# Editing a helical minibinder against phototropin

The binder covered a largely hydrophobic face of a β-sheet in phototropin, a blue-light receptor of green plants, along with a neighbouring helix and the loop leading from that helix into the sheet. All structures and binding effects here were computed rather than measured, and may be mistaken.

Target sequence: MASMTGGQQMGRGSKDALSTFKHTFVVADATKDMAIMYASAGFYEMTQYGPEDVIGKNCKFLQGPGTDTEEVARIRRAIKNGESHCGRLLNYKKDGTPFWNLLTLAPIKNEQGAVVKFIGMQVEVTQFTEGELEKAMRPNGLSTSLEHHHHHH

Starting binder, 71 residues: MTREERLEALNEEGERLSQAIEAHSQEIAENPEALAQGDPDLMEKLDDLRDAIKRSSERVIELVAEILEAE

Predicted starting complex, target first:
């Protein structure tokens, strides 16, 4: 069950709108390096991470060795420019299992037009052949290199 | 668009998104050999379903963002 307590910075109207919406999503703080403020129960189920791994963190922890750095750059540019974005990004569950994440982002602006948050939806669109899956798994040694990349800084 | 109209649209688009996701998952589940072989007809169908998911996701998330902005 999704915990709404992790998203206590969300207003009452936001809770009403999101209470009837069942899809996988996160809300991130654009003023704090896209730190995740709220993640739906579906997000935790899809990624195998828990709240202690997710809340307060940038979602780049989902990336791994097969993640297309050009797509990451497009996402970063959209965030910097306060623009919507939709793209397919290779991500990794906590156990290293790869999945294709069709990520849709949209900015949330305050009354002055400044972007204060983003909402991101994740849809798993994975279609691997058996051989592709084996090559795409995040192995222990490569996970260590990627852990440095993900957690450095 | 009124808040009530946005919430109604959100529900409608959410249903479309759910249907597209289910169709995509079902095509994969029903076609394990075609998936393993990279059958071109299956690949095209999966591409079309991903496009439908993308379009619906874009509409859904924009509606949610507008609702959040109206606070």
């Amino acid at each position: 069950m999704a915990s709404m307590t992790g998203g206590q910075q969300m207003g009452r109207g936001s809770k009403d709108a999101l209470s009837t919406f069942k899809h996988t999503f996160v809300v991130a703080d654009a003023t704090k390096d896209m730190a995740i403020m709220y993640a739906s129960a579906g997000f935790y189920e899809m990624t195998q991470y828990g709240p202690e791994d997710v809340i307060g963190k940038n979602c780049k922890f989902l990336q791994g060795p097969g993640t297309d750095t050009e797509e990451v750059a497009r996402i970063r540019r959209a965030i910097k420019n306060g623009e919507s974005h939709c793209g397919r990004l290779l991500n990794y569950k906590k156990d290293g299992t790869p999945f294709w994440n069709l990520l849709t982002l949209a900015p949330i602006k305050n009354e002055q037009g400044a972007v204060v948050k983003f909402i991101g939806m994740q849809v798993e669109v994975t279609q691997f052949t058996e051989g592709e899956l084996e090559k795409a798994m995040r192995p222990n040694g490569l996970s260590t290199s990627l852990e440095h990349h993900h957690h450095h800084h | 668009m009124t808040r009530e109209e946005r919430l109604e649209a959100l529900n409608e688009e959410g249903e479309r998104l759910s249907q597209a996701i289910e169709a995509h998952s079902q095509e994969i589940a029903e076609n394990p050999e075609a998936l393993a072989q990279g059958d071109p007809d299956l690949m095209e169908k999966l591409d079309d379903l991903r496009d439908a998911i993308k379009r619906s996701s874009e509409r859904v998330i924009e509606l949610v963002a507008e609702i959040l902005e109206a606070e």

Binder helix 3 lay across the sheet, with I53, S57, V60 and I61 over target residues that included L102, T104, I119 and M121. Helix 1 ran alongside it, from target A17 past F21 and H23 to Q127. Each mutant was made from and compared with the best design so far, called the parent.

## L46S

Binder L46, in helix 3, had no lasting contact with the target. With serine there, predicted binding was essentially unchanged, and the parent was kept. S46 made no steady contact either, so the position probably contributed little in this pose. A few contacts appeared near the binder's C-terminus without evident benefit.

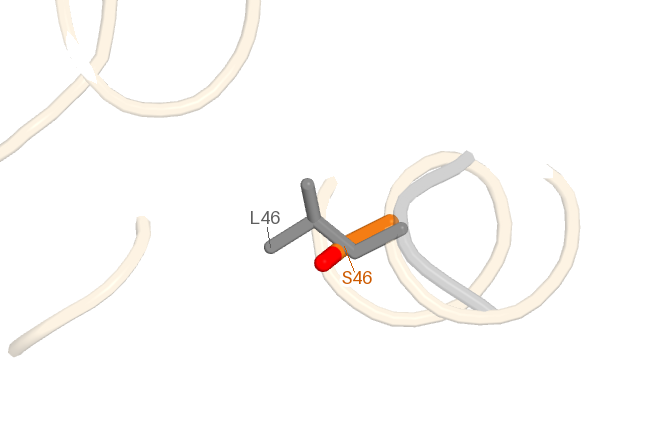
L46S, with the parent laid onto the new pose; close-ups show the old side chain gray, the new one orange and target residues blue, though none is near enough here. Throughout, dashed lines are the polar contacts of just the one model drawn; the description keeps to bonds found in a majority of the models.

## S57R

Arginine replaced S57, a small helix 3 residue resting against target T104. Computed binding went down sharply, and the edit was dropped. The mutant could not be placed reliably on the target. Most likely a long, positively charged side chain could not be accommodated where the helix lay close to the sheet.

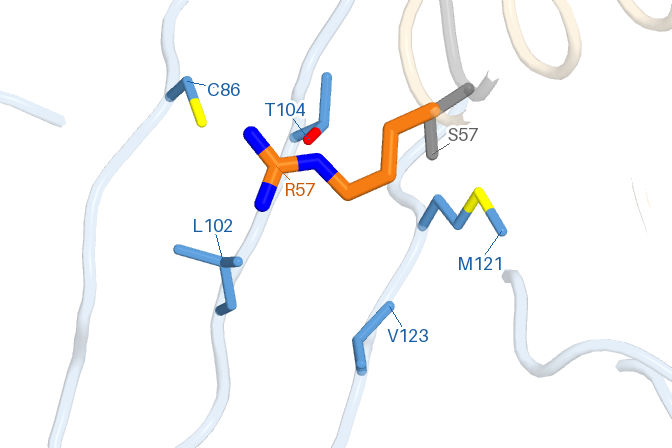
S57R with target C86, L102, T104, M121 and V123.

## V64I

Further along helix 3, V64, which touched target I119, became isoleucine. This mutant was predicted to bind better and became the parent. I64 kept I119 and also reached target L18 and F21, suggesting that one extra methylene helped fill a hydrophobic space between the target's sheet and helix.

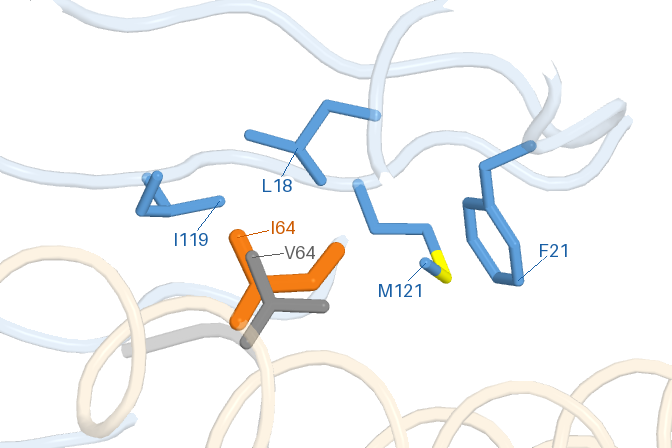
V64I with target L18, F21, I119 and M121.

## E69H

Near the end of helix 3, E69 hydrogen-bonded to the backbone of target K109. Changing it to histidine left computed binding about level, so glutamate stayed. H69 found no steady partner. The lost bond was apparently worth little, as is common at an interface edge where water competes.

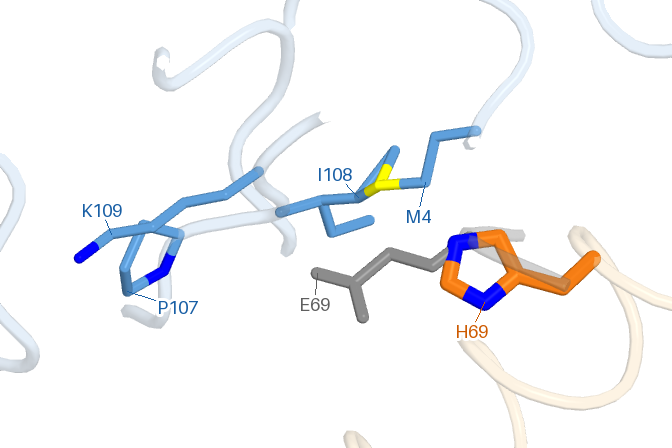
E69H with target M4, P107, I108 and K109.

## I28Y, G38N and I64R

These edits replaced I28 in helix 1, which lay against target Q127; G38, a loop residue with no steady target contact; and I64, which sat among target L18, F21 and I119. The mutant was predicted to bind far worse and was discarded. It had no dependable pose. Putting a charge into the hydrophobic site at binder position 64 seemed the likeliest cause, but the three edits were not separated.

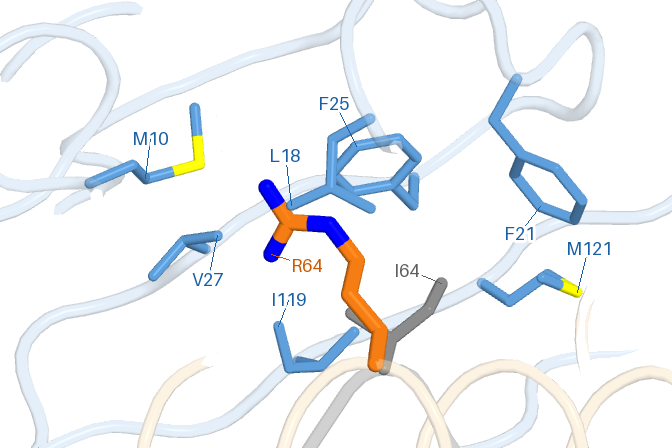
I64R, laid onto the parent's pose, with target residues including L18, F21, F25 and I119.

## I61Y

Tyrosine took the place of I61 in helix 3, which spanned two target strands, touching T104 through A106 and I119 through M121. The edit was expected to reduce affinity greatly, and isoleucine was retained. No reliable complex emerged. With isoleucine already so close to the sheet, there was probably no room for a rigid ring and its hydroxyl.

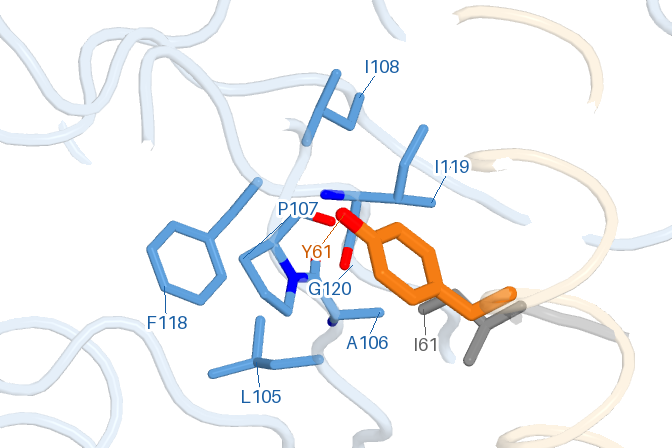
I61Y, laid onto the parent's pose, with target residues including L105, A106, I119 and G120.

## S57Q

Binder S57, which in this parent only grazed target T104, M121 and V123, became glutamine. Predicted binding hardly moved, and serine was kept. Q57 packed against all three and hydrogen-bonded to target T104 and the backbone of L102. The site could therefore hold something larger than serine, although the cost of stripping water from the amide may have cancelled the new bonds.

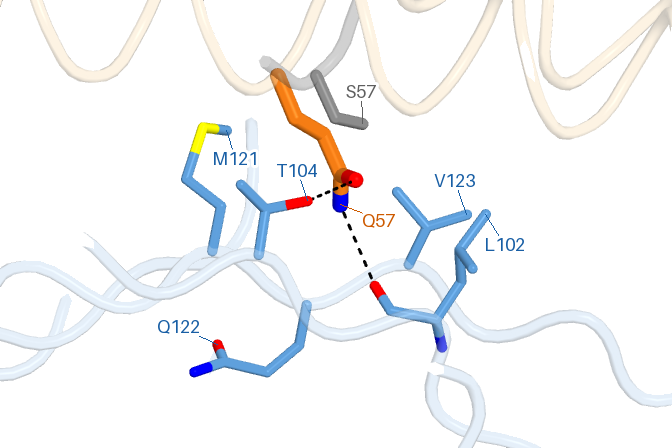
S57Q with target L102, T104, M121, Q122 and V123.

## G14T

In helix 1, G14 used its backbone to hydrogen-bond to target H23. Threonine there was predicted to bind about as well and was not adopted. T14 preserved the bond and added contact with target F21, while binder H24 and L46 picked up target Q127. These additions brought no clear gain, for reasons the contacts did not reveal.

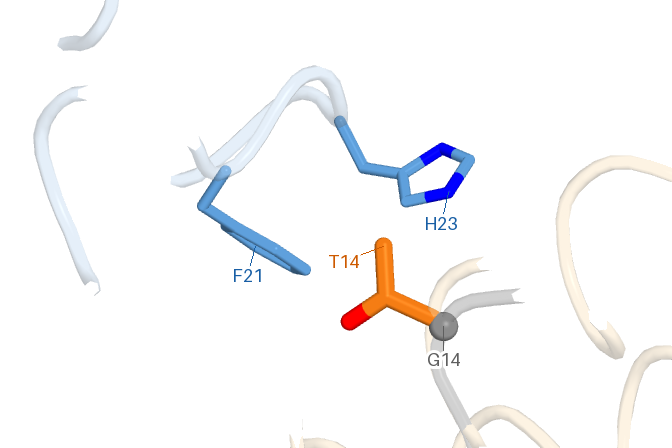
G14T with target F21 and H23.

## R50D

This edit reversed the charge of R50 in helix 3, which touched target V125 and lay near the similarly positive target R88. Computed binding stayed about the same, and the parent stood. D50 formed a salt bridge with R88 and touched target L102. Water may have screened these charges enough that neither repulsion nor attraction counted for much.

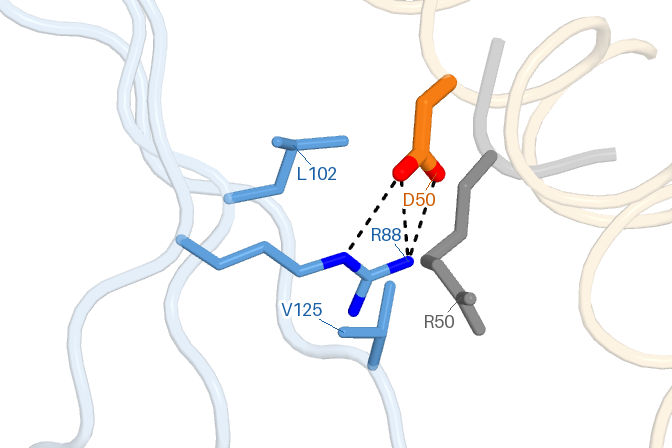
R50D with target R88, L102 and V125.

## L68K

Binder L68, late in helix 3, nestled against target M10, L18 and I108. With lysine in its place, predicted binding was severely reduced, so leucine remained. The mutant's position on the target was uncertain. All three former partners were nonpolar, and presumably offered nothing to compensate for burying an amino group's charge.

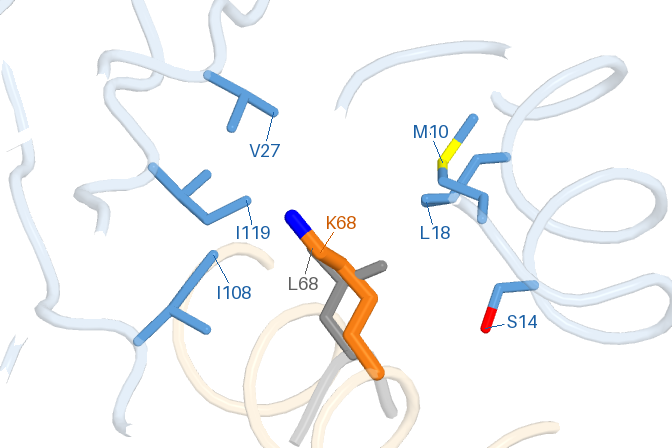
L68K, laid onto the parent's pose, with target residues including M10, L18, V27 and I108.

## L7V

Early in helix 1, L7, which leaned on target A17, was shortened to valine. Computed binding went up, and this mutant became the parent, carrying V64I with it. V7 still touched A17; elsewhere, binder I67 gained target L18 and binder R50 lost target V125. The smaller side chain may have let the helices settle differently, but the contacts gave no clear explanation.

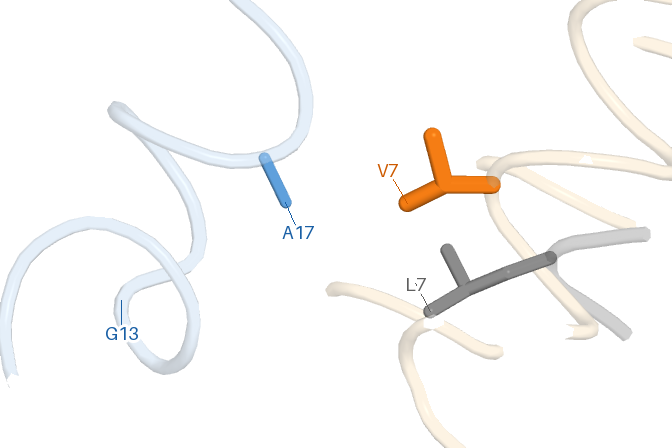
L7V with target G13 and A17.

## V60A

Alanine replaced V60 of helix 3, which contacted target F21 and M121. The expected effect on affinity was negligible, and valine was kept. A60 held only M121, but binder I64 met target F21, S57 met target M121, and N11 hydrogen-bonded to target T20. Such adjustments may have offset both the smaller side chain and a hydrogen bond lost between binder E71 and target S14.

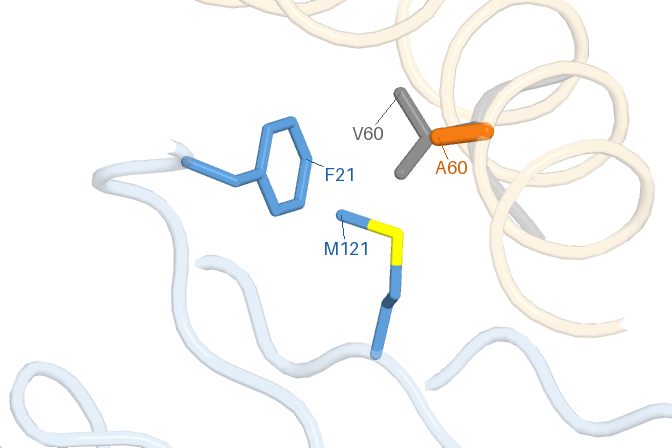
V60A with target F21 and M121.

## R3L, L10W and K54I

Two of these edits fell in helix 1, where R3 touched target G13 and hydrogen-bonded to its backbone, and L10 lay against target F21. The third replaced K54 in helix 3, beside target C86. Predicted binding was improved, and all three passed into the new parent.

The binder shifted on the target. L3 had no steady contact, I54 stayed against C86, and W10 made a backbone hydrogen bond to target H23, which binder G14, L17 and S18 had released. Binder V7 now met target T20 and F21, and binder N11 bonded to the T20 backbone. The gain may have come from this reseating of helix 1, but no single edit could be credited.

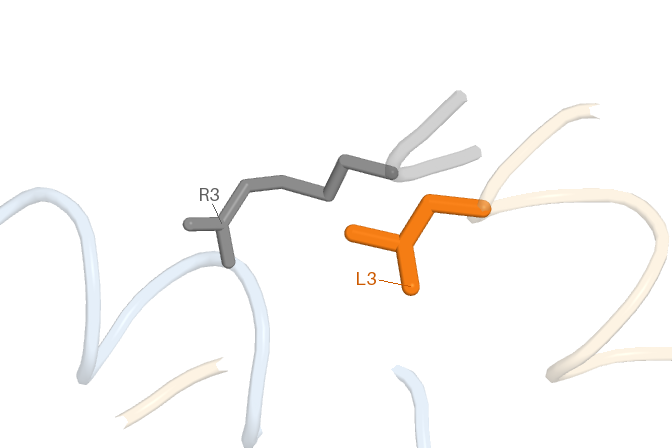
R3L, with the parent laid onto the new pose and no target residue close enough to draw.

## G38V

The binder's loop residue G38, which had no persistent target contact, became valine. The mutant was predicted to bind worse and was set aside. V38 also lacked a steady partner, and although binder I28 and L46 gained target F128, that did not explain the loss. Glycine allows backbone angles that valine disfavors, so the loop may have been strained.

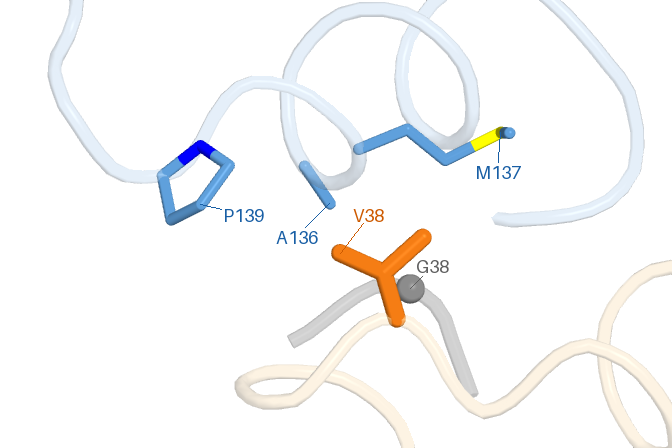
G38V, with the parent laid onto the new pose, near target A136, M137 and P139.

## E58L

Binder E58, in helix 3, just brushed target T104. Substituting leucine made no appreciable difference to predicted binding, and the parent was retained. L58 rested more fully on T104, but that contact was probably too peripheral to matter.

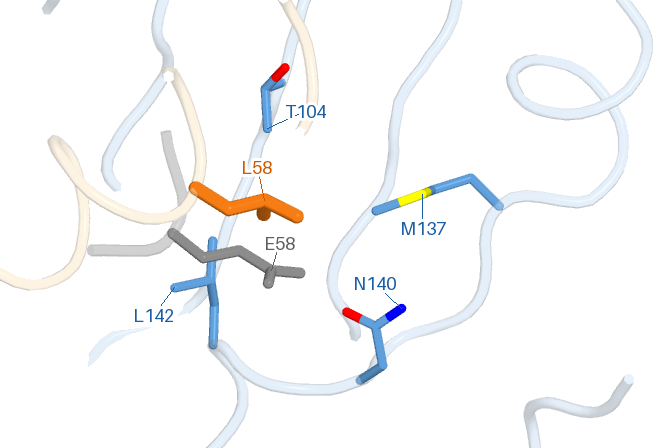
E58L with target T104, M137, N140 and L142.

## I28M, L46F and S57E

In the parent, I28 skimmed target Q127, L46 lay against that same residue, and S57 touched target T104 and M121. Editing all three lowered computed binding, and none was carried forward. M28 had no steady contact, and F46 only grazed target R88. E57 hydrogen-bonded to T104 and kept M121, while binder I61 lost T104. A partly buried carboxylate could explain the contrast with neutral glutamine at position 57, though the other two edits might equally have been responsible.

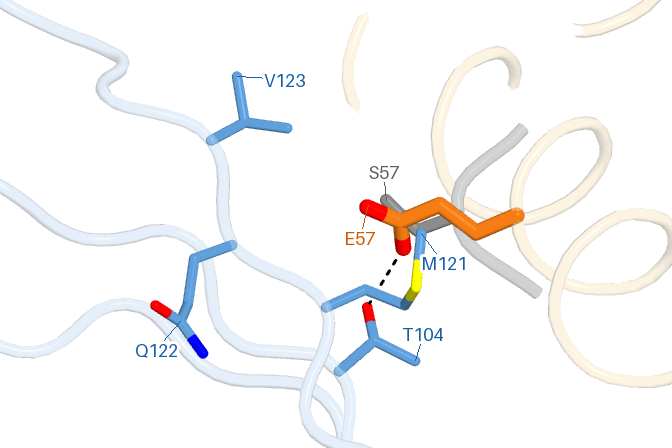
S57E with target T104, M121, Q122 and V123.

## N11H

Histidine replaced N11 in helix 1, which hydrogen-bonded to target H23 and the backbones of T20 and K22, and packed against F21 and K22. Predicted binding fell steeply, so asparagine stayed. H11 merely touched T20, and the pose shifted: binder V7 left target T20 and F21, W10 moved onto target L18 and F21, and the backbone bond to H23 passed from W10 back to G14. Asparagine's compact amide probably fitted a hydrogen-bond geometry that the larger ring could not match.

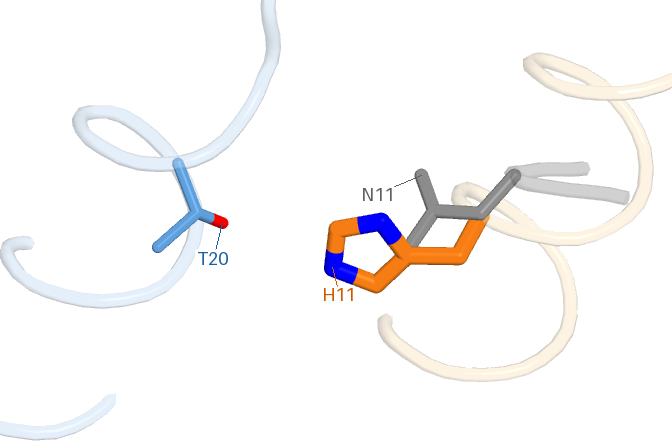
N11H, with the parent laid onto the new pose, beside target T20.

## The resulting design and what the target favors

The best design carried R3L, L7V, L10W, K54I and V64I, and was predicted to bind far better than the start, with a confidently modelled interface.

Final binder: MTLEERVEAWNEEGERLSQAIEAHSQEIAENPEALAQGDPDLMEKLDDLRDAIIRSSERVIELIAEILEAE

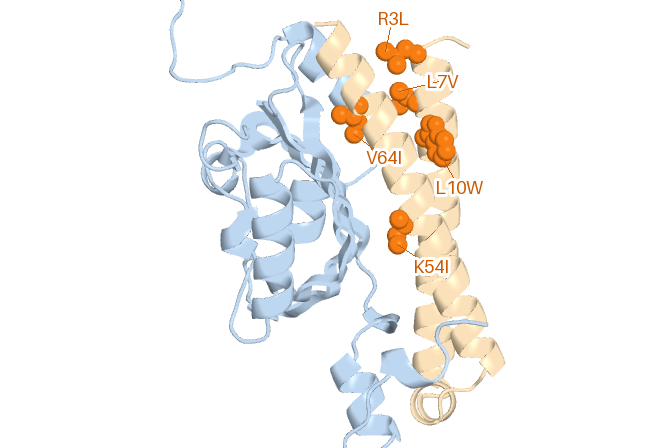
The whole final complex, with the target pale blue, the binder pale orange and side chains that differ from the start as orange spheres.

The predictions favored an aliphatic ridge on binder helix 3: I61 over target T104, I119 and M121; I64 among target L18, F21, F25 and I119; and L68 against target M10, V27 and I119. Binder I53, V60, L63 and I67 extended this hydrophobic surface, although position 60 tolerated alanine. Position 57 suited a neutral polar side chain, either serine or glutamine. On helix 1, the preferred arrangement had valine at 7 and asparagine at 11, the latter hydrogen-bonding to the target's T20 to H23 segment.

The predictions argued against an aromatic ring as large as tyrosine at binder position 61, positive charge at 57, 68 and probably 64, histidine at 11, and valine in place of the loop glycine at 38. Extra contacts alone, even a salt bridge to target R88, were not enough to raise computed binding.